Side-chain swaps in a minibinder against N-acylneuraminate cytidylyltransferase

The site on this bacterial N-acylneuraminate cytidylyltransferase mixes hydrophobic side chains with polar groups and exposed backbone, spread over loops and helices. A binder must cover the nonpolar surface without burying polar atoms that lack a partner.

Target sequence: MKKTITAIVPVKGNSTRLPNKNILPFGETNLLIHKLRQLKQVEEITDIIVSSDSDIMLKMAEEEGVTAMKRPEKYANESVPFGMFLEYICKEVPNEHIMWACATSPLVEPYLYRKAIATYFEKLNEGYDSLITCCPFQTYLMDDNGPVNFKMGLEHKNSEQLPMLYHFTNGINLAPKDKIIEWHYNYGPKAYKLIVNKREAADIDDVYDYVSAKAMYQMNEGEEI

Starting binder, a helical design of 63 residues: MREVILEAFKDMLEAVLDYGPELFDEEDVEEYIEMFADMVGDDEELKAELEELTEEYEERRGQ

This is the structural model for those sequences.
Amino acid sequence: MKKTITAIVPVKGNSTRLPNKNILPFGETNLLIHKLRQLKQVEEITDIIVSSDSDIMLKMAEEEGVTAMKRPEKYANESVPFGMFLEYICKEVPNEHIMWACATSPLVEPYLYRKAIATYFEKLNEGYDSLITCCPFQTYLMDDNGPVNFKMGLEHKNSEQLPMLYHFTNGINLAPKDKIIEWHYNYGPKAYKLIVNKREAADIDDVYDYVSAKAMYQMNEGEEI
Amino acid sequence: MREVILEAFKDMLEAVLDYGPELFDEEDVEEYIEMFADMVGDDEELKAELEELTEEYEERRGQ
Repeated sequence: MKKTITAIVPVKGNSTRLPNKNILPFGETNLLIHKLRQLKQVEEITDIIVSSDSDIMLKMAEEEGVTAMKRPEKYANESVPFGMFLEYICKEVPNEHIMWACATSPLVEPYLYRKAIATYFEKLNEGYDSLITCCPFQTYLMDDNGPVNFKMGLEHKNSEQLPMLYHFTNGINLAPKDKIIEWHYNYGPKAYKLIVNKREAADIDDVYDYVSAKAMYQMNEGEEI
Repeated sequence: MREVILEAFKDMLEAVLDYGPELFDEEDVEEYIEMFADMVGDDEELKAELEELTEEYEERRGQ
């Protein structure tokens, strides 16, 4: 039996840090349309849904031939917990498995989606409950009180000797729909960490991230030709 | 990197003209202009190039 996956692309019409960042120019179009075209290349994805409060972004989704789902106002203004929004949207879709796919991770490309889907179903058979993408993160960390993960003085270690940490990239999250509803979250306590590189981990949160992602995209585009 | 910064800024301003004020109002555009200016800091050549692109955008928006 073929396992069915709904890819959900969540976009807000208004962002507090980068106004309308999901429609910033990227590649031949913008971040949203670029992501939708990447997802359409992944045959393992059964259905693609854009969830937005913005009629214009929903129209972009429809023009790309994907399902547009108008987000009720109460979920658009962050007045309810993220987990309540997840329960709402999971109950509106028919497929058993949910993939969370952000347009602001533009360098998560079709090959990685295919790898993540294959790995996810394999790891479900091995006692994992979900899949998330993570990037190795091994560097000196400070907080207001001083070192977090290292010691000063004679016990100082080179950064490659520090305990390995991971950046949770939020680039791909995969979980069973019924579990997302139960957890009120898009991954569980036994999530498998699919390791990605720094390019794949790129996430656009500020203009530095945006410029960096454009630069990395242009470098690989040139190499493929 | 300098070329990518200028290209990203130009592309953003073109998108503003294409999408219109419903998606990017004047306050949004001013925020982006400020964010790019902060990114280039004291690089006077880049700052001057950003200002030139901003002036061109403002002329086109005024039409």

All structures and binding outcomes were computed, and none was measured. Each step made one swap in the current lead, initially the starting binder, and was compared with that lead.

Step 1. E31D shortened Glu31, which lay in the binder's second helix and grazed target Pro19. No change in binding was predicted, and the swap was not kept. Asp31 had no steady target contact and binder Tyr32 lost its packing on target Val207, suggesting that neither contact mattered much.

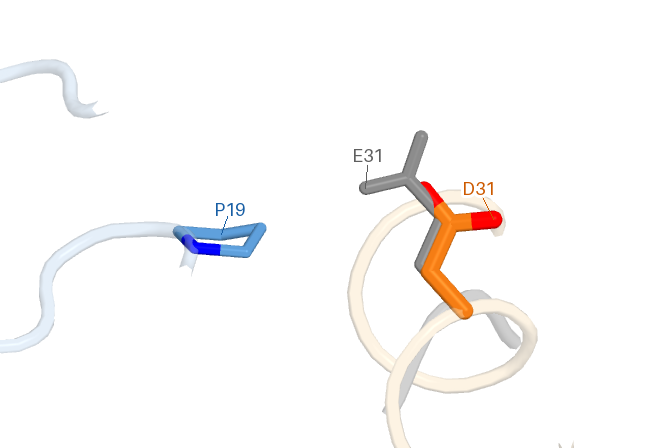
E31D near target Pro19, with the old side chain in gray, the new one in orange and target residues in blue. These views use one predicted model apiece and draw its polar contacts as dashes; the text follows the consensus of the predictions, so the two can differ.

Step 2. L23V altered a binder loop residue that packed on target Ile23 and Ile56 and hydrogen-bonded through its backbone to target Asn20. The swap was predicted to strengthen binding and became the current lead. Val23 kept only the backbone bond, while binder Tyr19 gained packing on Ile56 and a hydrogen bond to the backbone of target Ile23. The shorter side chain may have let its neighbors settle closer.

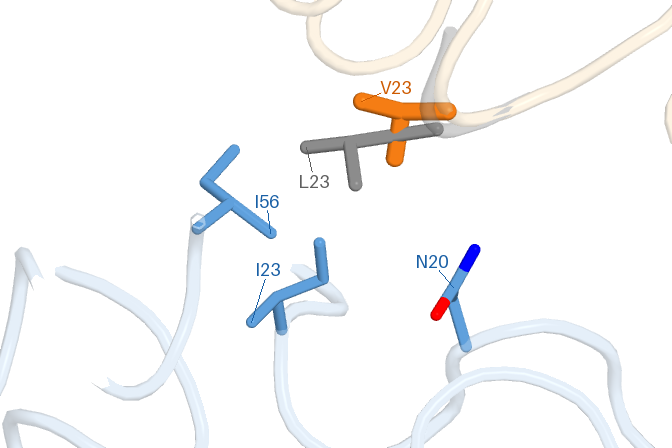
L23V with target Asn20, Ile23 and Ile56.

Step 3. D28Q replaced Asp28, which rested on target Pro19 from the second helix. Predicted binding stayed about the same, and Asp28 was retained. Gln28 packed on the same proline, so this contact apparently did not need a negative charge.

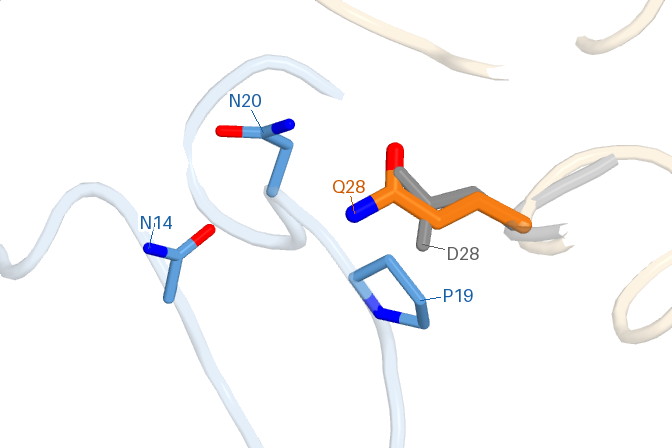
D28Q with target Asn14, Pro19 and Asn20.

Step 4. Y32D replaced Tyr32 of the second helix, which packed on target Leu18, Pro19 and Leu24 and hydrogen-bonded to the Pro19 backbone. The variant was predicted to bind worse and was discarded. Asp32 touched only target Val207. Despite some new packing elsewhere, binder Met35 left target Leu18, and binder Tyr19 lost its hydrogen bonds to target Ile23 and Asn30. A small carboxylate was probably a poor substitute for a ring against this nonpolar patch.

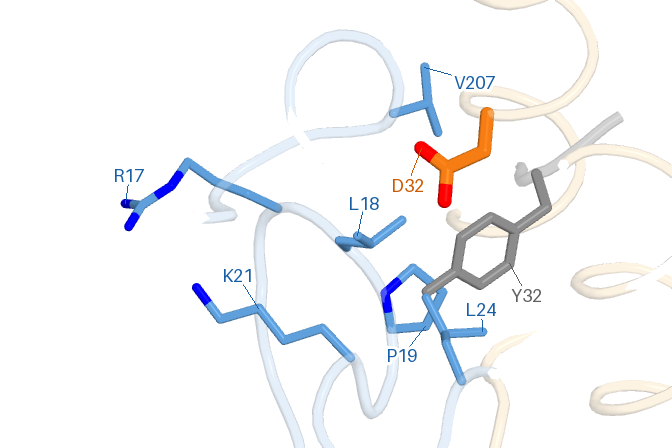
Y32D with target residues including Leu18, Pro19, Leu24 and Val207.

Step 5. M12I changed Met12 in the first helix, which only brushed target Leu24 and Pro25. The predicted effect was positive, and this variant became the current lead. Ile12 packed on target Leu24 and Tyr210. Binder Ala8 also reached Tyr210 and binder Phe24 reached Leu24, although binder Tyr19 lost its bond to the target Ile23 backbone. The branched, less flexible side chain likely fitted this hydrophobic surface more snugly.

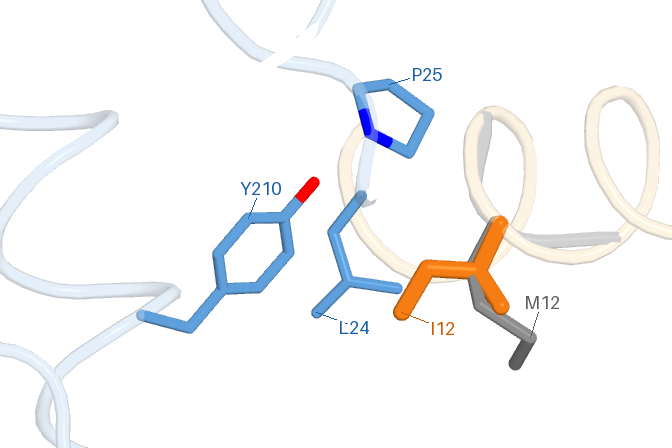
M12I with target Leu24, Pro25 and Tyr210.

Step 6. E52A removed a charge from the binder's third helix, where Glu52 had no steady target contact. The predicted effect was neutral, and the lead stood. Ala52 was likewise clear of the interface, which probably explained the result.

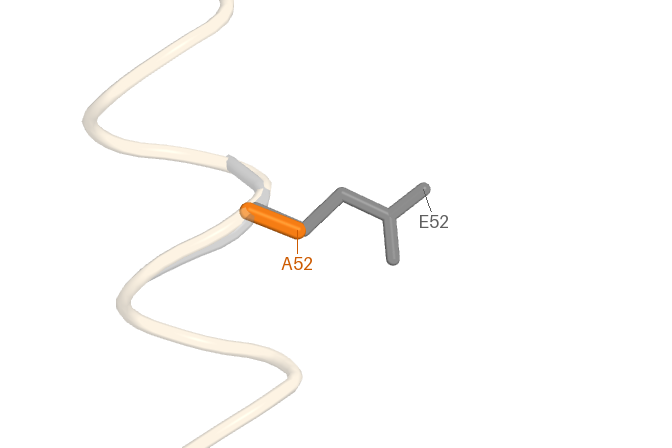
E52A, with no target residue close enough to be drawn.

Step 7. F36H exchanged the ring of Phe36, which packed on target Val207 and Val211 from the second helix. This swap was predicted to weaken binding and was dropped. His36 retained only Val207, and binder Ile12 lost target Leu24, though binder Val4 gained Val211. The smaller, more polar imidazole presumably covered the valines less well than a phenyl ring.

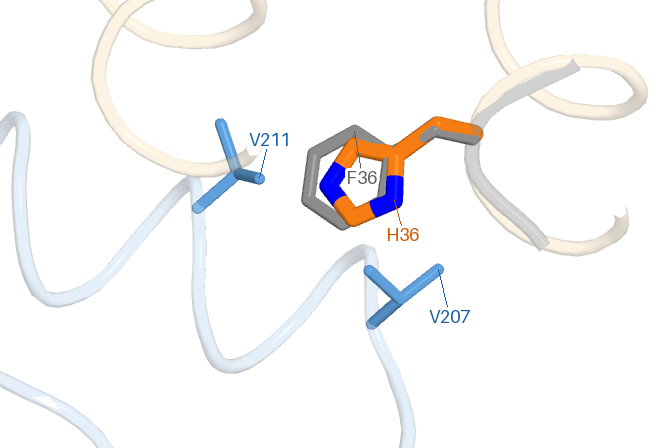
F36H with target Val207 and Val211.

Step 8. L6I introduced an isomer of Leu6, a first-helix residue without steady target contact. Binding was predicted to be essentially unchanged, so Leu6 stayed. Ile6 also remained off the target, and binder Ala8 lost its packing on target Tyr210 at no evident cost.

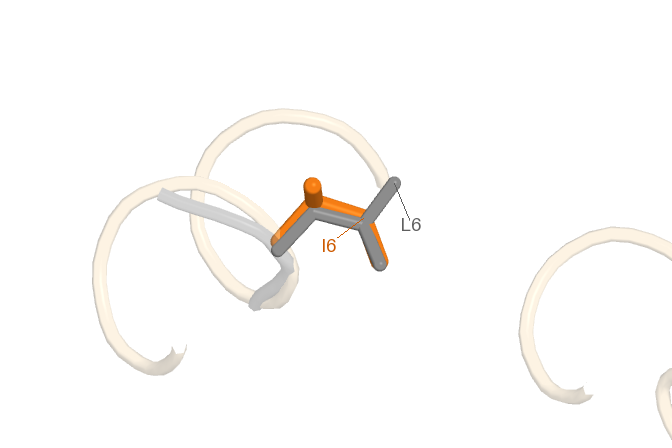
L6I, with no target residue within drawing range.

Step 9. R2K replaced Arg2, which began the first helix and made no lasting contact with the target. The variant was predicted to bind about as well and was not adopted. Lys2 preserved the charge and found no target partner either.

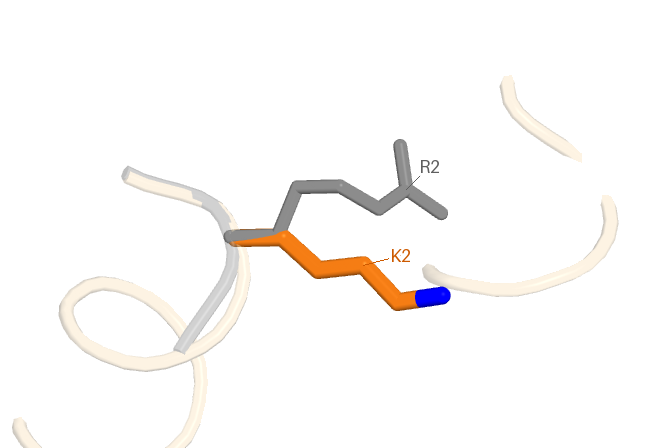
R2K, with no nearby target residue to show.

Step 10. D11E lengthened Asp11 of the first helix, which packed on target Pro25 and formed a salt bridge with target Lys214. The predicted effect was negligible, leaving the lead in place. Glu11 maintained both interactions, while binder Ala8 slipped off target Tyr210. The flexible lysine could probably accommodate either length of acid.

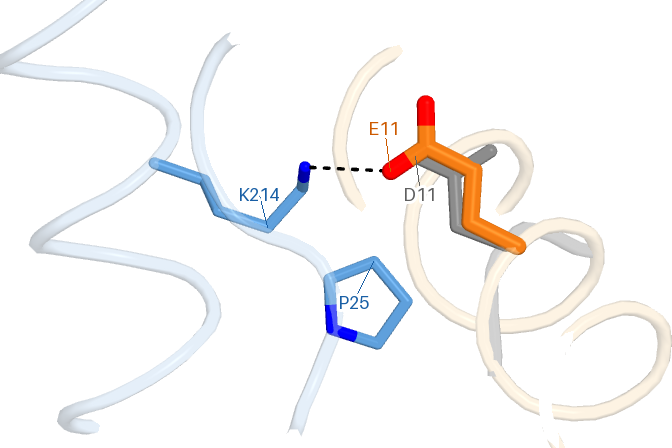
D11E with target Pro25 and Lys214.

Step 11. D25T changed Asp25, a binder loop residue with no steady hold on the target. Predicted binding was similar, and the swap was set aside. Thr25 made no steady contact either, so the charge here seemed to contribute little.

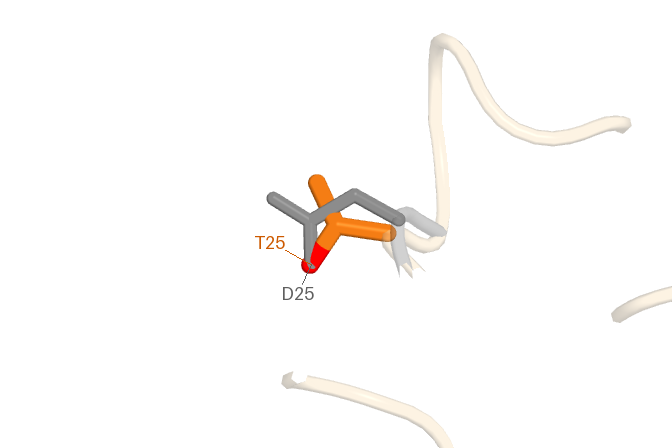
D25T, with no target residue near enough to appear.

Step 12. M39L replaced Met39 of the second helix, which spanned target Val207, Tyr208 and Val211. The swap was predicted neither to strengthen nor to weaken binding, and Met39 remained. Leu39 packed only on Tyr208. The contacts did not explain why losing the valines cost so little, though the position stayed hydrophobic.

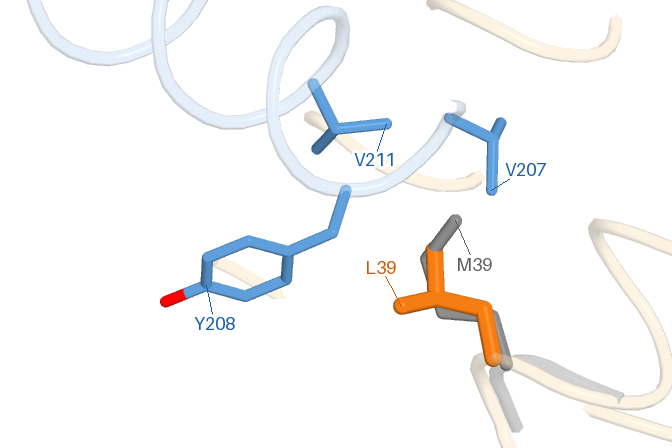
M39L with target Val207, Tyr208 and Val211.

Step 13. V4I enlarged Val4, which lay against target Lys214 and Ala215 from the first helix. No appreciable effect on binding was predicted, and the lead was retained. Ile4 packed on Ala215 alone, so the extra carbon apparently found no useful surface.

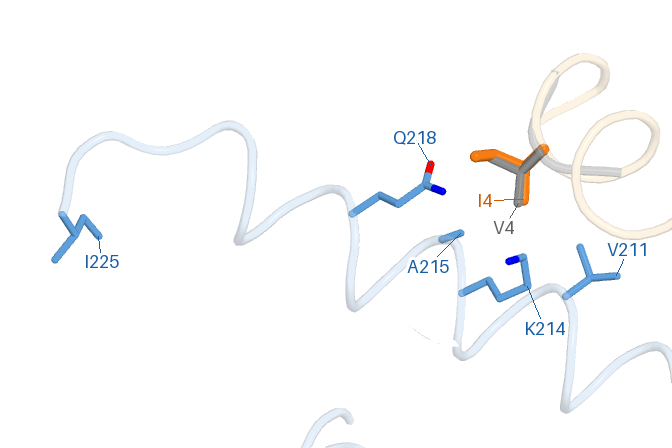
V4I with target residues including Val211, Lys214 and Ala215.

Step 14. Y19E replaced Tyr19 of the first helix, which packed on target Ile23, Ile56 and Met60 and hydrogen-bonded to target Asn30. The variant was predicted to bind about equally well and was not carried forward. Glu19 had no steady target contact, and binder Ala8, Phe24 and Tyr32 each lost some packing. However, binder Val23 reached target Ile56, binder Asp28 hydrogen-bonded to target Asn20, and binder Glu31 packed on target Pro19. These gains may have offset the losses.

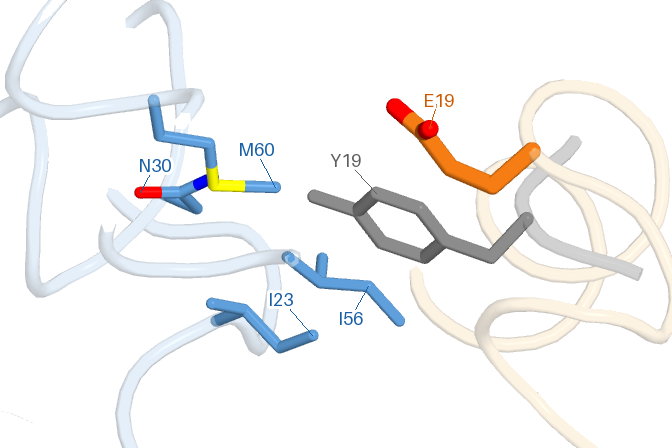
Y19E with target Ile23, Asn30, Ile56 and Met60.

Step 15. I5M placed a longer side chain in the first helix, where Ile5 just skimmed target Val211. Predicted binding held level, and Ile5 was kept. Met5 did pack on Val211, but may have added little because binder Phe36 and Met39 already covered that valine.

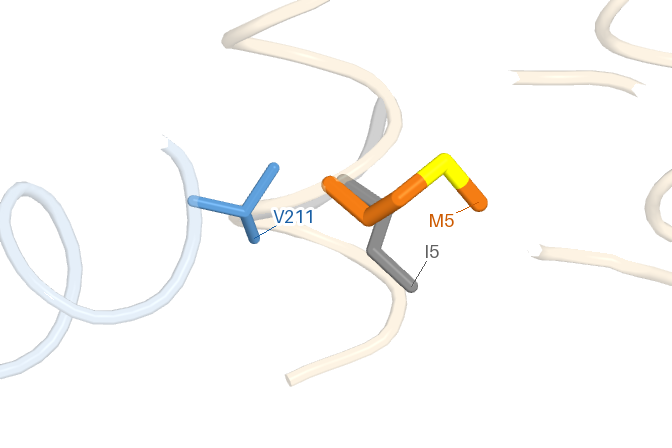
I5M with target Val211.

Step 16. D38L made a second-helix position hydrophobic, replacing an aspartate in marginal contact with target Tyr208. The predicted effect was neutral, and the lead was unchanged. Leu38 made no steady target contact, so its nonpolar surface probably went unused.

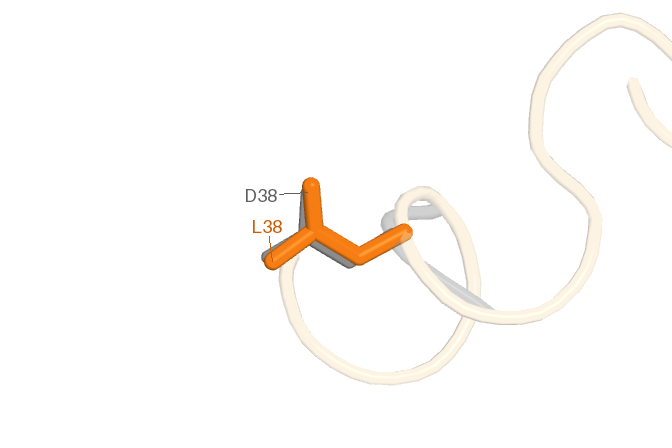
D38L, with no target residue close enough to be shown.

Step 17. Y32E substituted glutamate for binder Tyr32, which covered target Leu18, Pro19 and Leu24 and bonded to the Pro19 backbone. The predicted effect was negative, and the swap was rejected. Like Asp32, Glu32 touched only target Val207. Binder Ala15 and Met35 lost packing and binder Tyr19 lost its bond to target Asn30, despite new contacts from binder Glu7 and Val23. Extra length did not rescue the acid, suggesting that the missing ring, the added charge or both were responsible.

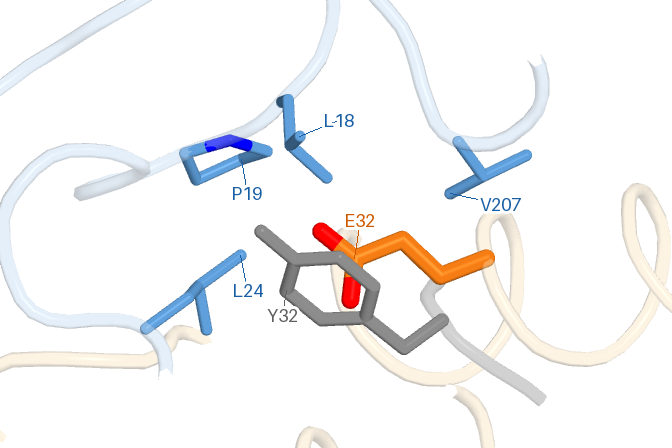
Y32E with target Leu18, Pro19, Leu24 and Val207.

Step 18. A8S added a hydroxyl to Ala8, which packed on target Tyr210 and Lys214 from the first helix. Binding was predicted to change little, and Ala8 stayed. Ser8 only grazed those residues and target Val211, suggesting that a small side chain was tolerated even with looser packing.

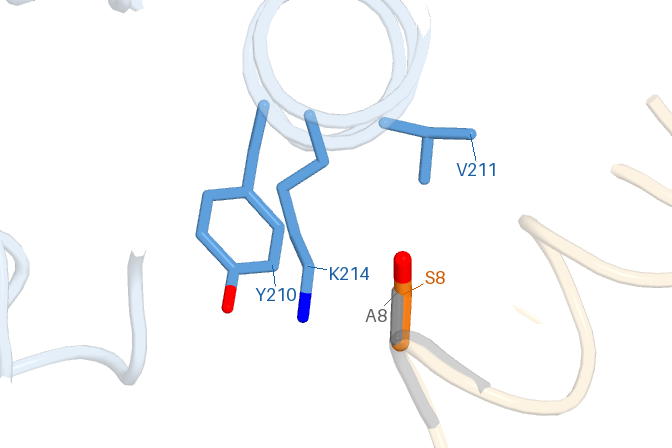
A8S with target Tyr210, Val211 and Lys214.

The best design overall carried L23V and M12I. It was predicted to bind far better than the starting binder, and its interface was modelled with confidence.

Final sequence: MREVILEAFKDILEAVLDYGPEVFDEEDVEEYIEMFADMVGDDEELKAELEELTEEYEERRGQ

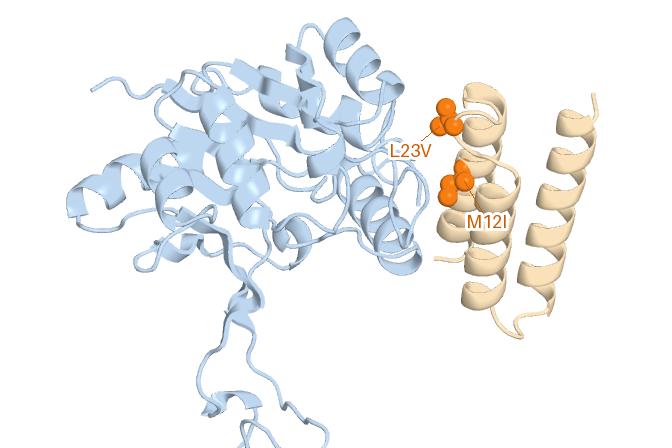
The final complex, with the target in pale blue, the binder in pale orange and the side chains that differ from the start as orange spheres.

For this target, the predictions favored well-fitted nonpolar packing. At binder position 32 they favored tyrosine, covering target Leu18, Pro19 and Leu24 and bonding to the Pro19 backbone, and at position 36 phenylalanine, lying across target Val207 and Val211. Compact, branched side chains were preferred at position 12, where isoleucine met target Leu24 and Tyr210, and at position 23, where valine kept the backbone bond to target Asn20. Binder Phe24 and Met35 added packing but were never varied.

Other positions were more permissive. Either acid at binder position 11 paired with target Lys214, either methionine or leucine served at 39, and even Tyr19 could be replaced at little predicted cost. The predictions argued against acids at position 32 and histidine at 36, and showed no benefit from swaps away from the interface.